# A nanobody against PTS fructose transporter subunit IIA

An arginine projects from a helix of our target, PTS fructose transporter subunit IIA, and forms a salt bridge with the starting nanobody. The rest of the site combines a second helical surface with nearby loops and strands.

Target sequence: MEGICKRLSTDCILLDLHEQDKEQIIRKLVSALHEAHHLSDPEKLLVDIMAREELASTCLGSGCAVPHAHSETLSTSLLAAARITPPADLETPDGHPISLVFLLVGPSKNTVVHLKLLSKLARLLHDEVFRHQLLASDCAEAFHALICKQEA

Starting nanobody: EVQLVESGGGLVQPGGSLTLSCAASGFTFDYYQMAWYRQAPGKKRELVAGIDSLGITKYMDSVKGRFTISRDNAKNSVYLQMNSLRAEDTAVYYCARLIYDIVNTESEVDSWGQGTLVTVSS

All structures and binding effects described here are computed by a model, and none is measured at the bench. Numbering runs sequentially along each chain rather than following an antibody scheme. Each trial makes one substitution in the parent, the best design so far.

## The loop contacts around the site

Tyr31Thr comes out far behind in the prediction. In the parent, this CDR1 tyrosine lies against the target's helical Lys116 and Ser119. The variant has no reliable placement, so I can only infer that threonine is too short to cover the same surface.

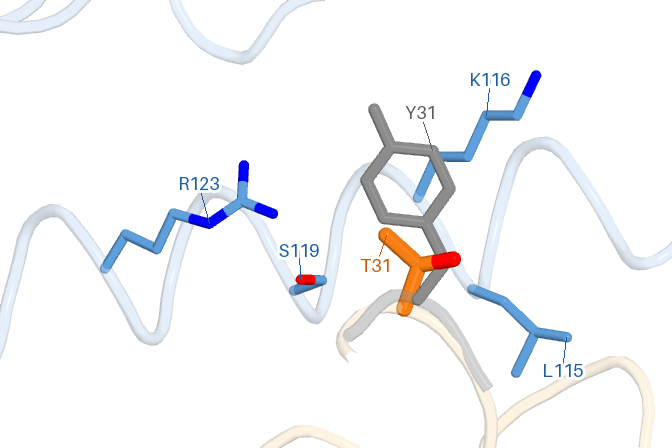
Tyr31Thr overlaid on the parent's pose near Lys116 and Ser119, with the old side chain gray, the new one orange and target residues blue. Here and below, any dashes link polar atoms that lie close in one sampled model; the description keeps to bonds found in a majority of the models.

With Asp101Pro, predicted affinity decreases sharply. This CDR3 aspartate supplies the salt bridge to target Arg52. Proline removes the charge and constrains the backbone, and either change could explain why no convincing complex emerges.

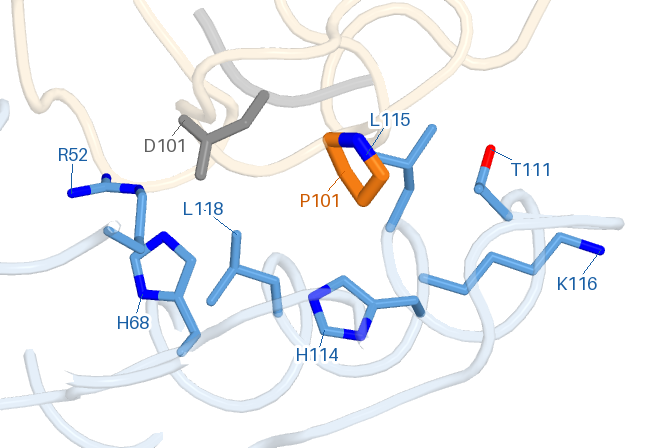
Asp101Pro overlaid on the parent's pose, with target Arg52, His68 and Leu115.

Asp30Phe is predicted to destabilize the complex severely. Asp30, in CDR1, hydrogen-bonds to target Ser119 through its backbone. Phenylalanine could in principle do the same, so that contact does not explain why the binding mode becomes uncertain.

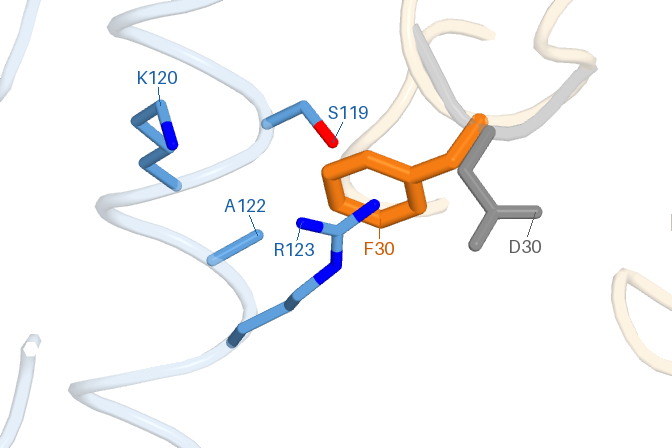
Asp30Phe overlaid on the parent's pose, beside target Ser119 and Arg123.

The modelled interface deteriorates markedly with Ile56Phe. The CDR2 isoleucine rests on Thr58 and Leu60 in a target loop. Phenylalanine is also hydrophobic, but its rigid ring may fit poorly there, although the variant's position is too uncertain to confirm a clash.

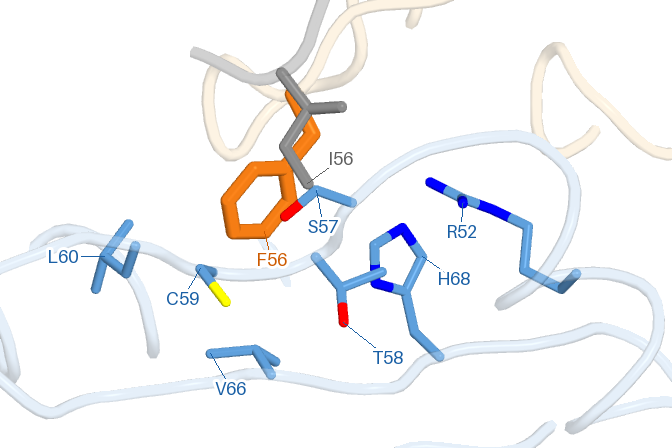
Ile56Phe with target Thr58, Leu60 and Val66.

Tyr100Glu is predicted to diminish binding greatly. The CDR3 tyrosine leans on target Ser108 and Thr111, whereas the glutamate variant finds no dependable orientation. A flexible, charged side chain probably replaces the ring's broad packing surface poorly.

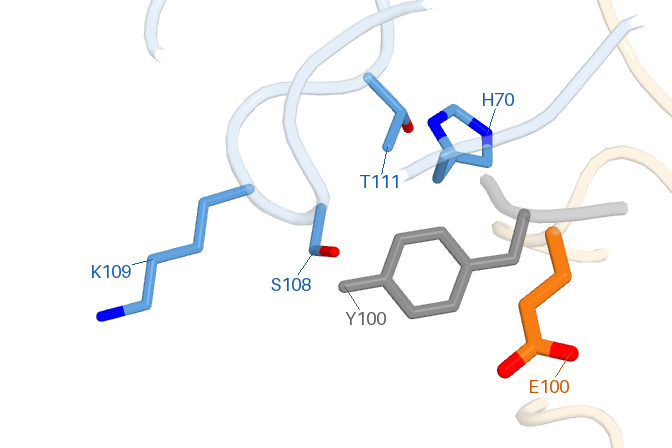
Tyr100Glu with target His70, Ser108 and Thr111.

Asp30Ser falls far behind the parent in the prediction. The backbone bond to target Ser119 again offers no explanation, and the variant cannot be placed with confidence. Since a small polar residue and a large aromatic both fare badly, aspartate's charge or its influence on loop shape may matter.

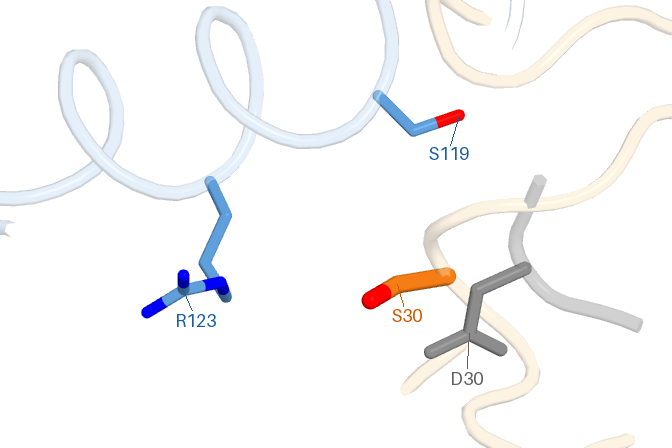
Asp30Ser beside target Ser119 and Arg123.

## CDR3 beside the arginine

With Asn104Met, the modelled interface improves greatly. The asparagine has no steady contact with the target, while methionine just grazes target Arg52 and Leu55. Its longer, nonpolar side chain may suit the leucine and the arginine's aliphatic stem, though such light contact hardly accounts for the size of the gain. Met104 is carried forward in the new parent.

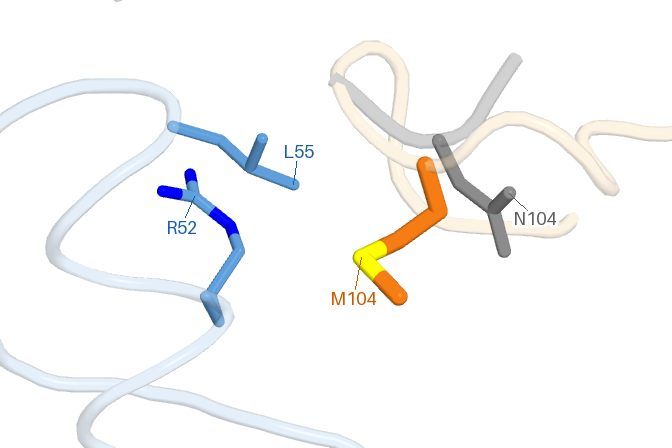
Asn104Met with target Arg52 and Leu55.

## The helix bearing Leu115 and Ser119

Ser53Arg is predicted to destabilize the complex strongly. The small CDR2 serine sits against target Ser119. Arginine probably needs more room than this close approach allows, and the variant settles into no clear binding mode.

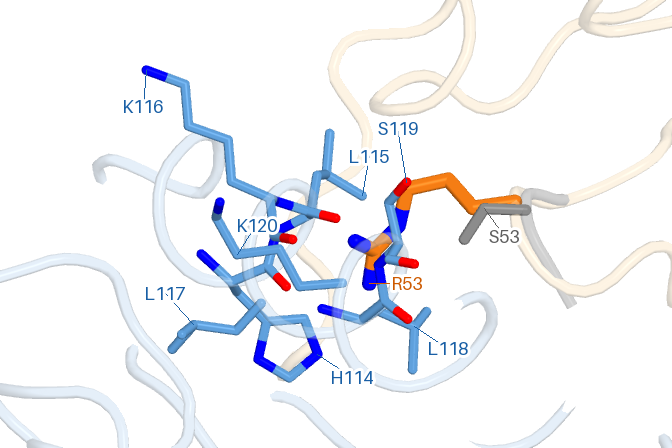
Ser53Arg overlaid on the parent's pose, with target Leu115, Leu118 and Ser119.

Gln33Pro comes out ahead in the prediction. Both the old and new CDR1 residues touch target Leu115. Relative to the parent, binder Tyr31 gains packing against target Ser119 and binder Tyr32 against Leu115, contacts also seen in the starting design. Proline may therefore help by holding the loop in a suitable shape. Pro33 joins Met104 in the parent.

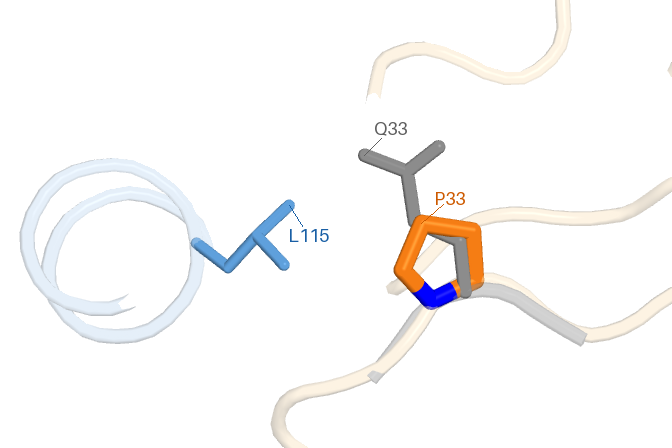
Gln33Pro beside target Leu115.

Predicted affinity decreases steeply with Tyr31Val. The ring that covers target Lys116 and Ser119 is gone, and no trustworthy arrangement remains. Valine resembles threonine in shape but is nonpolar, which suggests that both lack the necessary reach, whatever their polarity.

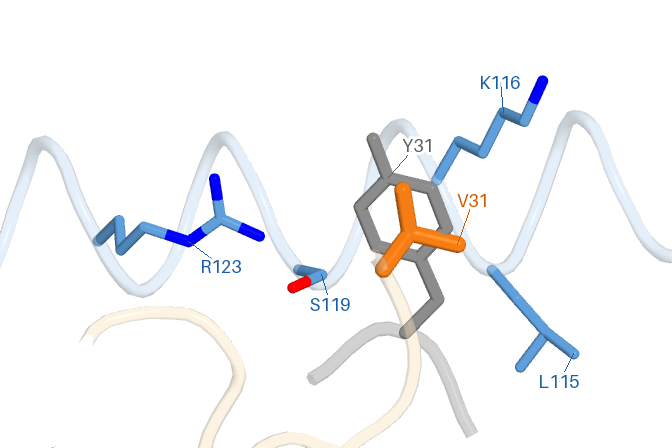
Tyr31Val with target Leu115, Lys116 and Ser119.

## The hydrophobic patch under CDR2

Leu54Phe makes the modelled interface deteriorate substantially. The binder's leucine nestles among target Leu60 and Val66, from loops, and Leu118 and Ala122, from a helix. Phenylalanine keeps these partners and also reaches Leu121, so lost contacts are not the explanation. I suspect that the ring's shape strains the fit.

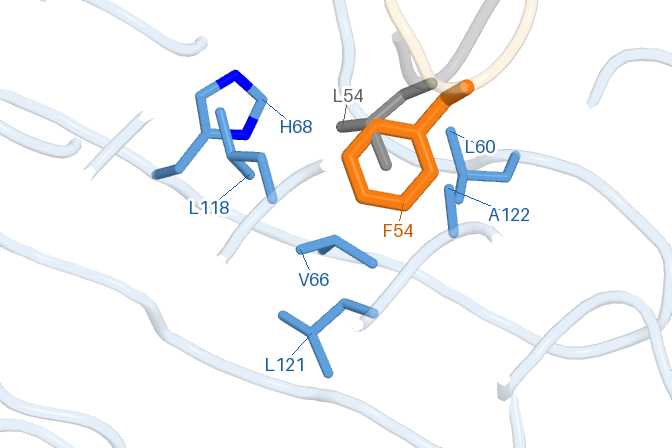
Leu54Phe among target Leu60, Val66, Leu118, Leu121 and Ala122.

## The aromatic and charged contacts of CDR3 and CDR1

Tyr100Val ends up far behind in the prediction. In the current parent, the tyrosine meets target His70, on a strand, and Thr111. Valine instead touches target Thr58, Leu60, His68 and Leu118, but the nanobody is now docked differently. Taken with the glutamate result, this suggests that the ring helps set the binder's orientation.

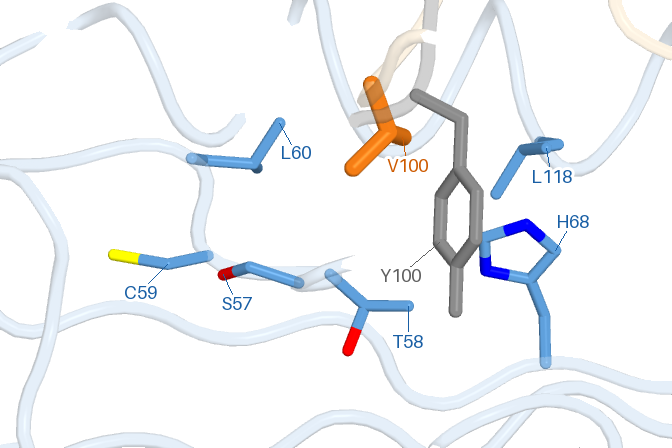
Tyr100Val, with the parent overlaid on the new pose, near target Thr58, Leu60, His68 and Leu118.

Asp101Tyr is predicted to diminish binding drastically. Tyrosine cannot reproduce the salt bridge to target Arg52, and the complex becomes poorly defined. An aromatic ring can stack against arginine, but nothing here indicates such compensation.

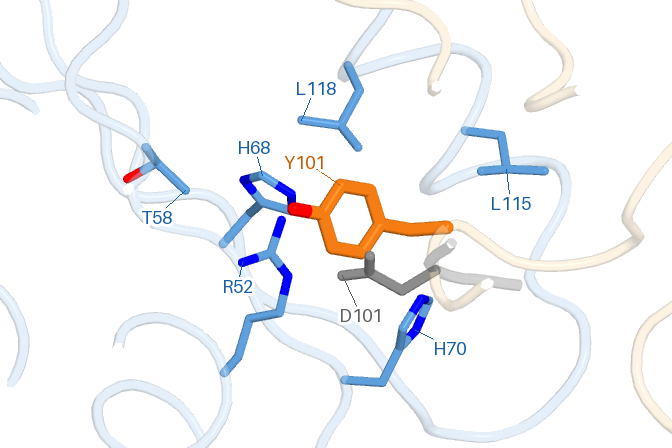
Asp101Tyr overlaid on the parent's pose, with target Arg52, His68 and His70.

For Tyr31Asp, the prediction is a greatly destabilized complex. Aspartate could in principle pair with target Lys116, yet no credible docking replaces the tyrosine's packing on that lysine and Ser119. As with threonine and valine, the likely shortcoming is lost surface.

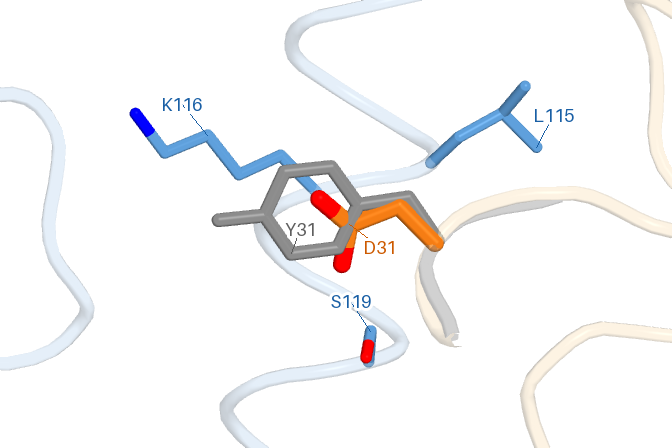
Tyr31Asp overlaid on the parent's pose, with target Leu115, Lys116 and Ser119.

Asp101Gln brings a large decrease in predicted affinity. Glutamine can form hydrogen bonds but offers target Arg52 no negative charge, and the binder's placement is unresolved. Proline, tyrosine and glutamine all lack the carboxylate, making its loss the simplest shared explanation.

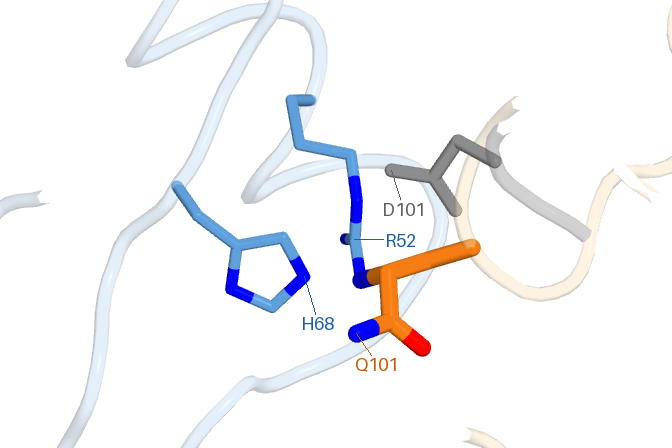
Asp101Gln with target Arg52 and His68.

## Back at the hydrophobic patch

With Leu54Val, the modelled interface deteriorates sharply. The shorter valine still touches target Leu60, Leu118 and Ala122, but no longer reaches Val66. Alongside the phenylalanine result, this suggests a patch that selects for leucine's size and shape as well as its hydrophobicity.

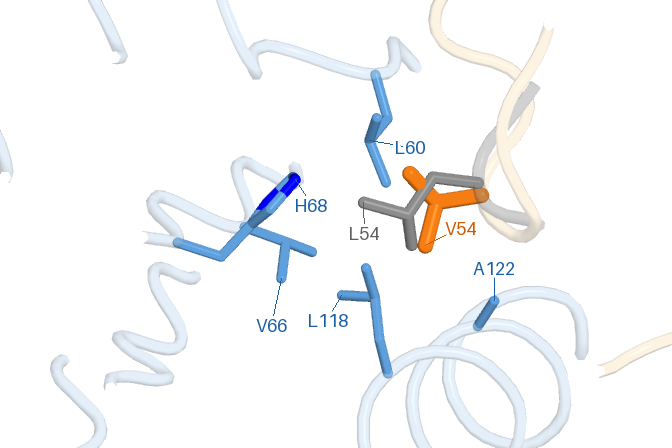
Leu54Val among target Leu60, Val66, Leu118 and Ala122.

## The interface as a whole

The best design in the series is Gln33Pro + Asn104Met. It comes out far ahead of the start in the prediction, and its interface is modelled with moderate confidence.

Final nanobody: EVQLVESGGGLVQPGGSLTLSCAASGFTFDYYPMAWYRQAPGKKRELVAGIDSLGITKYMDSVKGRFTISRDNAKNSVYLQMNSLRAEDTAVYYCARLIYDIVMTESEVDSWGQGTLVTVSS

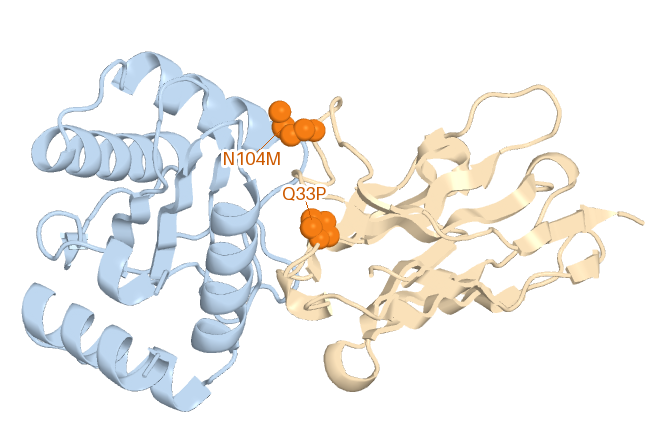
The final complex, with the target pale blue, the binder pale orange and the side chains from Gln33Pro + Asn104Met as orange spheres.

Around target Arg52, the predictions favor a negative charge with nonpolar neighbors. Binder Asp101 makes the salt bridge, Met104 lies against the arginine, and Val103 contacts it along with target Leu55 and Ala56. Nearby, binder Tyr100 presents its ring to target His70 and Thr111, while the backbone of binder Ile99 hydrogen-bonds to that threonine.

Along the target helix from Leu115 to Ser119, the favored binder has aspartate at 30, a broad aromatic side chain at 31, proline at 33 and a small serine at 53. The adjoining hydrophobic surface is best served by aliphatic side chains, leucine at 54 and isoleucine at 56. Binder Tyr32, Ile99 and Val103 are never varied, so their preferences remain open.

The predictions argue against removing either aspartate, trading the tyrosines at 31 and 100 for short or acidic residues, adding bulk at 53, 54 or 56, and shortening the leucine at 54.